Client: What chemical problem does this site on the Demequina leucine rich repeat variant pose for an antibody Fv?

Consultant: It mixes greasy helical surfaces with charged loops, so a binder must cover hydrophobic side chains while satisfying polar neighbours. All structures and binding effects here are computed estimates that still need experimental confirmation.

Client: These are the sequences, numbered sequentially along each chain.

Target: MRLLARDRRAEVRAAVAASTTIPDDLALELLADRSAVVRWSLLTMRDGDLRFARALVDDPDEMNRAHARFMLFQAGERAEH

Starting design: VH: QVQLVQSGAEVKKPGSSVKVSCKASGGTFRIGPVSWVRQAPGQGLEWMGWIFATSGETNYAQKFQGRVIITADESSNTAYMELNSLKSEDTAVYYCAKRLFYSDGTTTTVSSGYQIIWGQGTMVTVSS VL: DIVLTQTPLSLPVSLGDQASISCRSSQSLLYGYGTNYLHWYLQKPGQSPKLLIYKASIRASGVPDRFSGSGSGTDFTLKISRVEAEDLGVYFCSQGPLVPGVTFGAGTKLELK

Folding the sequences together gives this model.
């Protein structure tokens, strides 16, 4: 898993991010991934874990940002828009 | 580990009201809404509304607007659903349900993104 | 305004059969970069619903691998590869990130012939 999390292909790294059995430290490392699709996989596969929504609330990607803000709203965190 | 325990079955007359309680144990009551869903005998599931316990903000299905009141007591980790002006067609099992969210400092693993818990259900029978 | 249409409404089976249940949405449930907010529940008689599959294809914790979900956009399928007695009950699809969902399908009753 750790080797594949550093593969040059974003689709491979996104598949690692989508796995819910990877260690926390690896999941948190993937929050900094250059690909919006990798960060999306991380966000949506862990959308009950507010750590990931909070990390991506100001993400440069419009889809990630909107979804992270929506998750925080659903959780009752009245995040500024 | 998180459980929703509902109040017991009730038999009611038409025109009266019922108030069902839903107590959360194991401690994520404050994060995310509590939803109320009912199921008439032999029928499908029907969403009634939800409440955010910390703010008291509610959202009701249009069918129940004006008849349902959903409240929460954050200090006792309990949500309530009150349905007024009962009719025979309100005979159903009433469920509370909650999607679980996790925050920094919890013991919860970074596992599935969708964890949903349901109360055991409360049968409400409306008969003359 | 999203309508979920399940077929069939009743599915008689023998134990060991393969079963297939369909859910069709009036609007696409595909969001962002390939995430479908369509979920499957099983309700056994006298019990509350239990989540089986979320986001179209992901098994909830403790759900046997004989259950699989597939589909994207508007058309979704739940399959059971070998029906066991404990699988009998009513299956519901549900949509959206707000759960338990604001919209449910009418249900498919899986029952013995």
């Amino acid at each position: 898993m750790r080797l594949l999390a550093r593969d040059r292909r974003a689709e491979v790294r996104a598949a690692v991010a989508a796995s819910t059995t990877i260690p926390d430290d690896l999941a948190l490392e993937l929050l900094a991934d250059r690909s919006a699709v990798v960060r999306w996989s991380l966000l949506t596969m862990r959308d009950g874990d507010l750590r990931f929504a909070r990390a991506l609330v100001d993400d440069p990607d419009e889809m990630n940002r909107a979804h992270a803000r929506f998750m925080l709203f659903q959780a009752g965190e009245r995040a500024e828009h | 580990q998180v459980q929703l325990v509902q109040s017991g079955a009730e038999v009611k007359k038409p025109g009266s009201s019922v108030k069902v309680s839903c107590k959360a144990s194991g401690g994520t009551f404050r994060i995310g809404p509590v939803s109320w869903v009912r199921q008439a005998p032999g029928q499908g599931l029907e969403w009634m509304g939800w409440i955010f316990a910390t703010s008291g903000e509610t959202n009701y299905a249009q069918k129940f607007q004006g008849r349902v009141i959903i409240t929460a007591d954050e200090s006792s980790n309990t949500a309530y659903m009150e349905l007024n002006s009962l009719k025979s067609e309100d005979t159903a099992v009433y469920y509370c349900a909650k999607r679980l969210f996790y925050s920094d400092g919890t013991t919860t693993t970074v596992s599935s993104g969708y964890q949903i818990i349901w109360g055991q259900g409360t049968m409400v029978t409306v008969s003359s | 305004d999203i309508v979920l249409t399940q077929t069939p409404l009743s599915l008689p089976v023998s134990l060991g059969d393969q079963a297939s249940i369909s859910c069709r949405s009036s609007q696409s449930l595909l969001y962002g970069y390939g995430t479908n907010y369509l979920h499957w529940y099983l309700q056994k008689p006298g019990q509350s619903p239990k989540l089986l599959i979320y986001k179209a294809s992901i098994r909830a914790s403790g759900v046997p691998d004989r259950f699989s979900g597939s589909g994207s956009g508007t058309d979704f399928t739940l399959k059971i590869s070998r029906v066991e007695a404990e699988d009998l009950g009513v299956y519901f699809c549900s949509q959206g990130p707000l759960v338990p969902g604001v919209t449910f399908g009418a249900g498919t009753k899986l029952e013995l012939k």

Should heavy-chain P33→A be avoided?

Consultant: No, it boosts predicted binding and becomes the baseline. Both residues only graze target Q74 from CDR-H1, though heavy-chain Y102 now rests against target D49. Removing proline's ring may let the loop settle more comfortably.

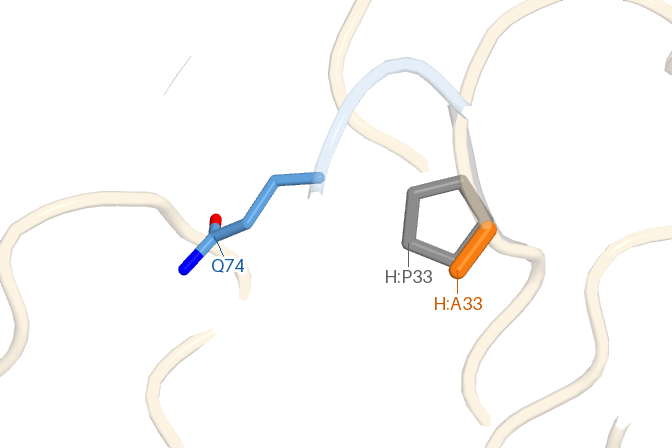
Heavy-chain P33→A beside target Q74, with the old side chain gray, the new one orange and target residues blue. Here and below, any dashes link polar atoms that lie close in one sampled model; only those that persist from model to model count as bonds in the text.

Client: If heavy-chain F52→R were made, would binding suffer?

Consultant: No, predicted binding improves, and the swap is kept. In CDR-H2, phenylalanine lies against target F73, Q74 and G76. Arginine still leans on F73 and hydrogen-bonds to the backbone of F73 and R78, which may outweigh CDR-H1's lost contacts with target A75.

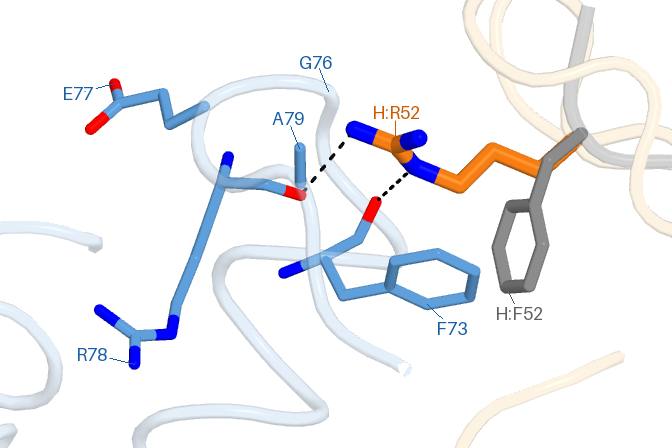
Heavy-chain F52→R near target F73 and G76 through A79, with the old binder overlaid on the new pose.

Client: Does light-chain Y31→H lose or gain affinity relative to the baseline?

Consultant: It loses predicted affinity. Either ring barely reaches target W40, but light-chain T35, also in CDR-L1, loses its hold on target T44. The effect may be indirect, through loop shape.

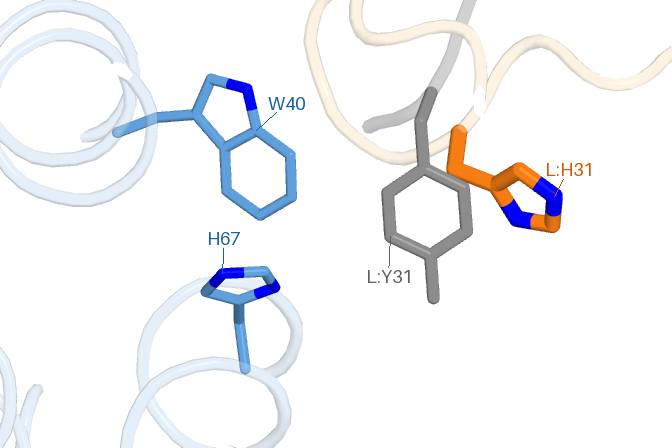
Light-chain Y31→H near target W40 and H67.

Client: In what direction, if any, would light-chain Y33→P move binding?

Consultant: Sharply downward, by prediction. This CDR-L1 tyrosine covers target A36, V37, W40, D61 and M63 and hydrogen-bonds to D61. Proline keeps only M63, and light-chain T35 lets go of target T44. A small, rigid ring apparently cannot span this patch.

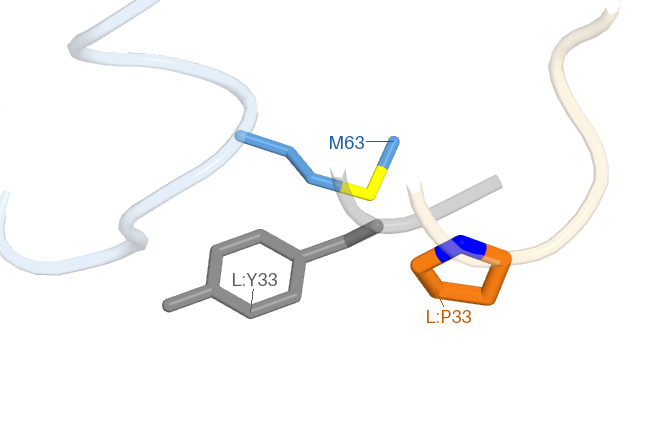
Light-chain Y33→P near target M63, with the old binder overlaid on the new pose.

Client: Would light-chain Y33→F likely compromise the binder's hold?

Consultant: Yes, the modelled hold weakens. Phenylalanine preserves most of the packing but loses target M63 and the hydrogen bond to target D61. That suggests tyrosine's hydroxyl matters as well as its ring.

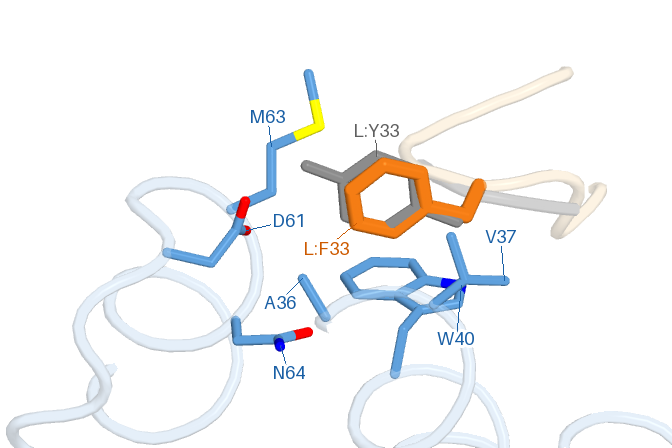
Light-chain Y33→F among target A36, V37, W40, D61, M63 and N64.

Client: What is the expected affinity change for heavy-chain Y102→K?

Consultant: A predicted decrease. This CDR-H3 tyrosine pairs backbone to backbone with target G48 and L50. Lysine loses the L50 bond and touches target D49 without forming a salt bridge, while heavy-chain G113 loses its bond to target G48. Weaker backbone pairing is a plausible cause.

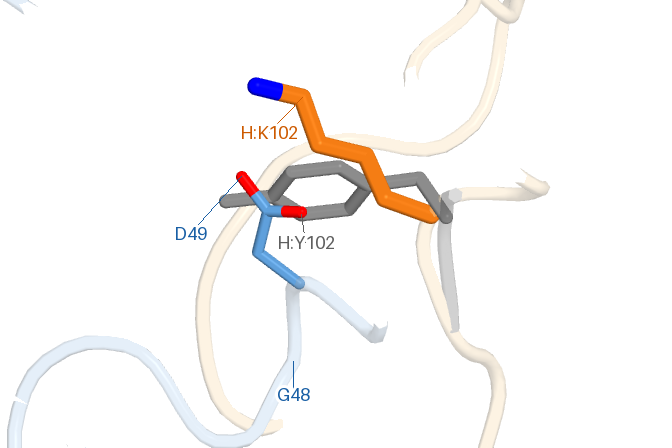
Heavy-chain Y102→K beside target G48 and D49.

Client: Should the combination of heavy-chain R52→Q, S55→N and Y102→N be avoided?

Consultant: No, it boosts predicted binding, and all three enter the baseline. Glutamine keeps the packing and backbone bond with target F73 but drops R78. Where serine has no steady contact, heavy-chain N55 bonds to the backbone of target A79. Heavy-chain N102 hydrogen-bonds to target G48, D49 and L50, and heavy-chain R30 and E57 gain bonds to target G76 and H81, respectively. Amides can both donate and accept hydrogen bonds, which may suit these loops, but this trial cannot apportion credit.

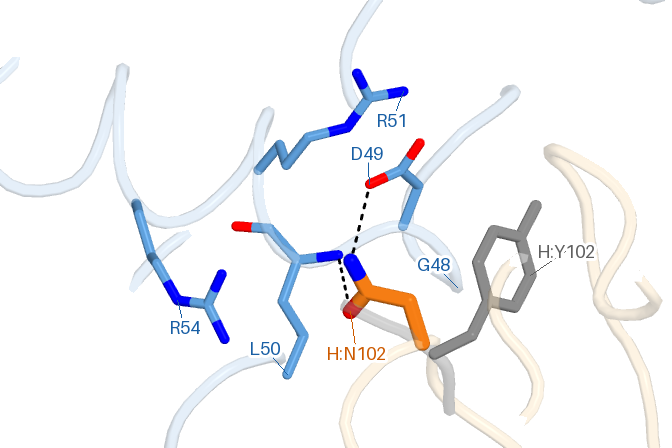
Heavy-chain Y102→N near target G48, D49, L50, R51 and R54.

Client: If heavy-chain Q52→R were made now, would binding suffer?

Consultant: Yes, predicted binding suffers. Both residues engage target F73 alike, but the new bonds to target G76, A79 and H81 disappear. With these neighbours, the shorter, neutral glutamine seems to seat the surrounding loops better.

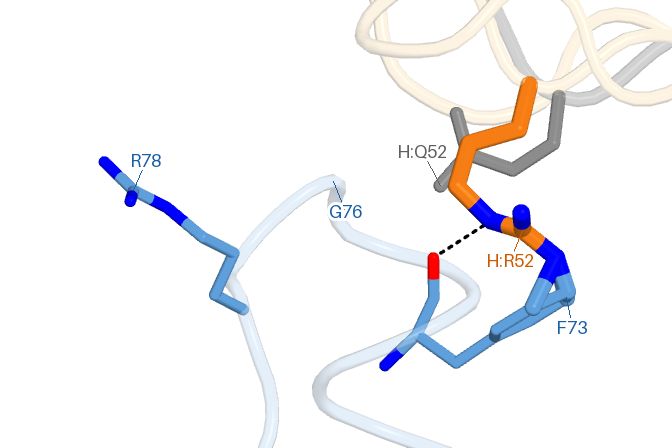
Heavy-chain Q52→R near target F73, G76 and R78.

Client: Does heavy-chain T54→S lose or gain affinity?

Consultant: Neither, by prediction, so threonine stays. Its hydrogen bond from CDR-H2 to the backbone of target G76 fades to a glancing contact, while heavy-chain R99 gains one to the backbone of target D47. These changes may cancel.

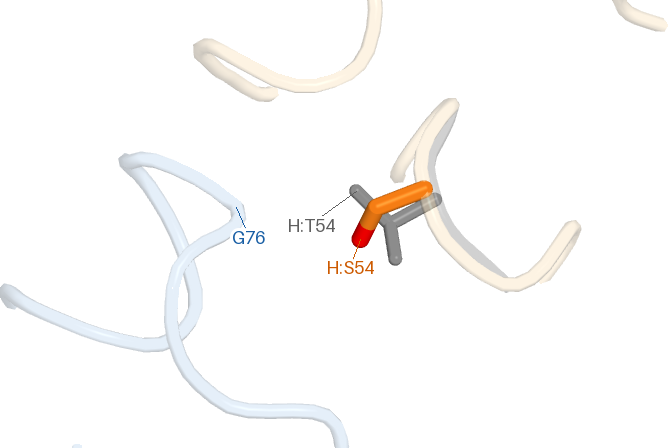
Heavy-chain T54→S beside target G76.

Client: Which way, if any, would light-chain K55→L move binding?

Consultant: Steeply downward in the predictions. This CDR-L2 lysine forms a salt bridge with target D47 and bonds to the backbone of target T44. Leucine's side chain can do neither, which probably explains why the variant has no reliable modelled placement.

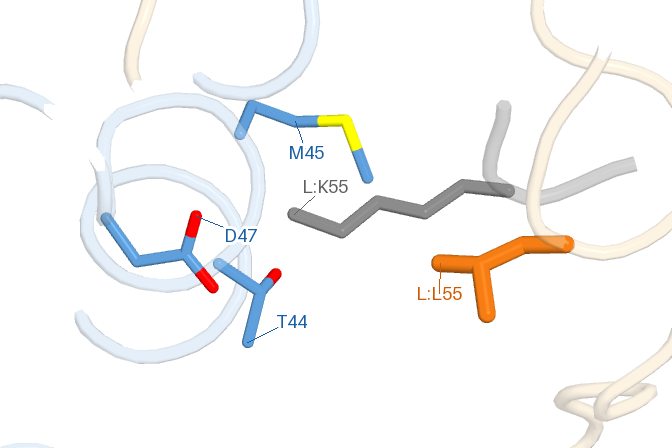
Light-chain K55→L near target T44, M45 and D47, with the variant overlaid on the earlier design's pose.

Client: Is heavy-chain Q52→Y likely to compromise the hold?

Consultant: Yes, the predicted hold loosens. Tyrosine leaves target F73 for Q74, A75 and G76, hydrogen-bonding to Q74, while heavy-chain A33 loses its contacts with that residue. Like the original phenylalanine, it lacks the bond to the backbone of target F73, which may be what this position needs.

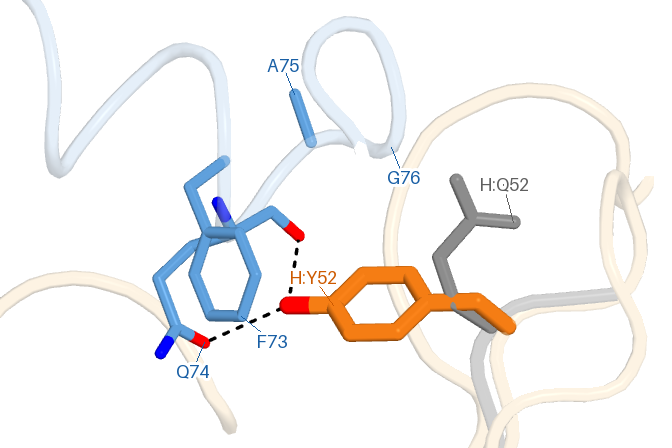
Heavy-chain Q52→Y near target F73 through G76, with the old binder overlaid on the new pose.

Client: What affinity change is expected for light-chain I58→L?

Consultant: None to speak of is predicted, so isoleucine remains. Both rest on target M45 from CDR-L2, and their similar size and greasiness seem to serve equally well.

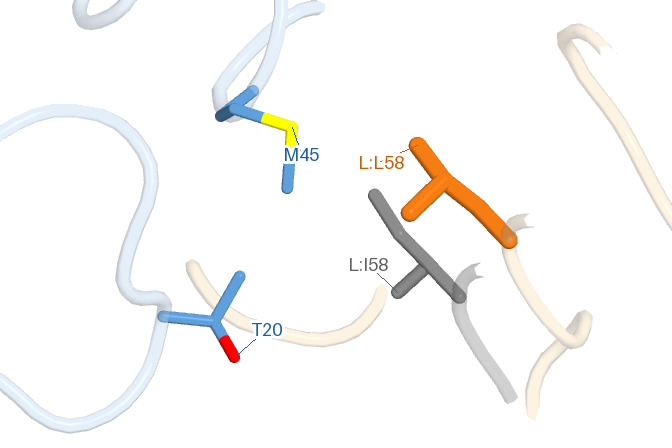
Light-chain I58→L near target T20 and M45.

Client: Should light-chain P97→D be avoided?

Consultant: No, it raises predicted binding and joins the baseline. In CDR-L3, proline sits against target F70, whereas aspartate hydrogen-bonds to target Q74. Light-chain P100 now covers target F70, and light-chain V99 reaches target Q74. The loop seems to gain a polar bond without sacrificing packing, although light-chain Y37 loses its bond to target H67.

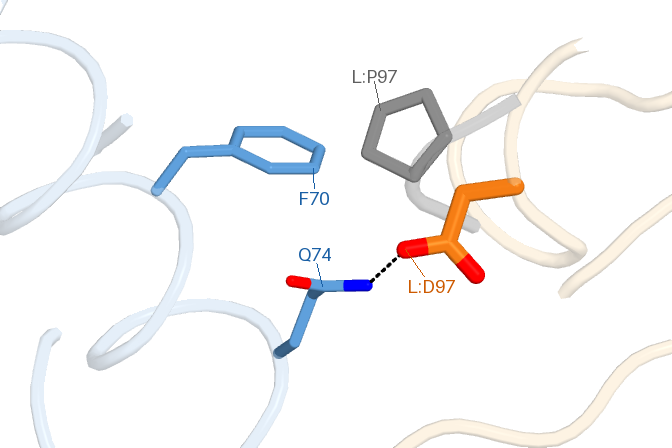
Light-chain P97→D near target F70 and Q74.

Client: Would binding suffer with heavy-chain A33→P?

Consultant: Yes, predicted binding suffers badly. Alanine now nestles against target Q74, which proline only brushes. CDR-H1 regains target A75, but CDR-H2 loses its packing on target F73 and its bonds to A79 and H81. Proline may shift how both loops sit.

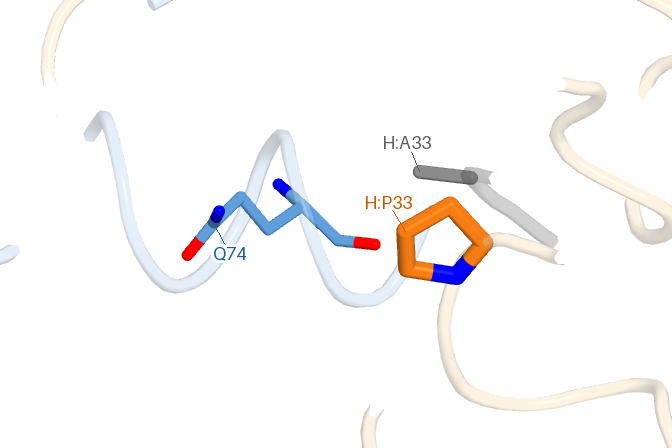
Heavy-chain A33→P beside target Q74.

Client: Does light-chain V99→F lose or gain affinity?

Consultant: It loses predicted affinity. Both residues contact target F70 and Q74 from CDR-L3, so the contacts don't explain the drop. The ring may simply be too bulky.

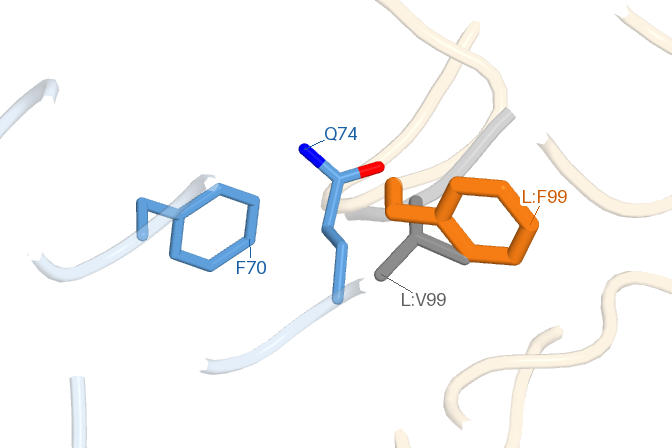
Light-chain V99→F against target F70 and Q74.

Client: Which design comes out best overall?

Consultant: The one carrying heavy-chain P33→A, F52→Q, S55→N and Y102→N with light-chain P97→D. It is predicted to bind far better than the start, with a confidently modelled interface.

Final design: VH: QVQLVQSGAEVKKPGSSVKVSCKASGGTFRIGAVSWVRQAPGQGLEWMGWIQATNGETNYAQKFQGRVIITADESSNTAYMELNSLKSEDTAVYYCAKRLFNSDGTTTTVSSGYQIIWGQGTMVTVSS VL: DIVLTQTPLSLPVSLGDQASISCRSSQSLLYGYGTNYLHWYLQKPGQSPKLLIYKASIRASGVPDRFSGSGSGTDFTLKISRVEAEDLGVYFCSQGDLVPGVTFGAGTKLELK

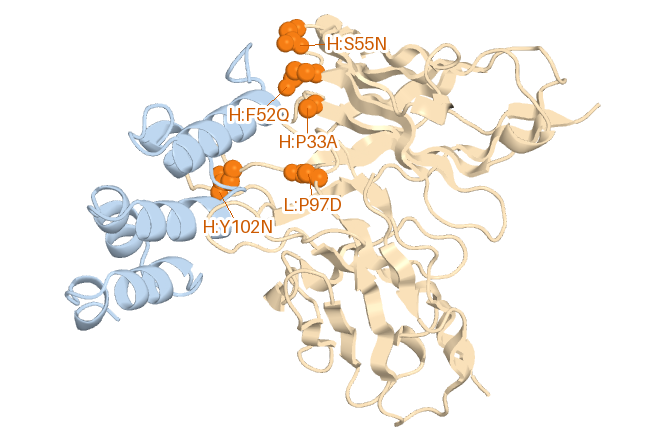
The final complex, with the target pale blue, the binder pale orange and side chains that differ from the start as orange spheres.

Client: What does this target want from a binder?

Consultant: The predictions favor positive charge at target D47, from light-chain K55 and heavy-chain R99, and both ring and hydroxyl at light-chain Y33, over target W40 and D61. They favor alanine at heavy-chain 33 and aspartate at light-chain 97 around target Q74, and glutamine at heavy-chain 52 against target F73. Asparagines at heavy-chain 55 and 102, the latter pairing with the backbone of target G48 and L50, are supported only as part of a combination. Modest hydrophobic side chains suit light-chain 58 and 99, beside target M45 and F70.

They disfavor most strongly proline at position 33 of either chain and leucine at light-chain 55. Milder predicted losses argue against histidine at light-chain 31, phenylalanine at light-chain 33 or 99, lysine at heavy-chain 102, and tyrosine or arginine replacing heavy-chain Q52.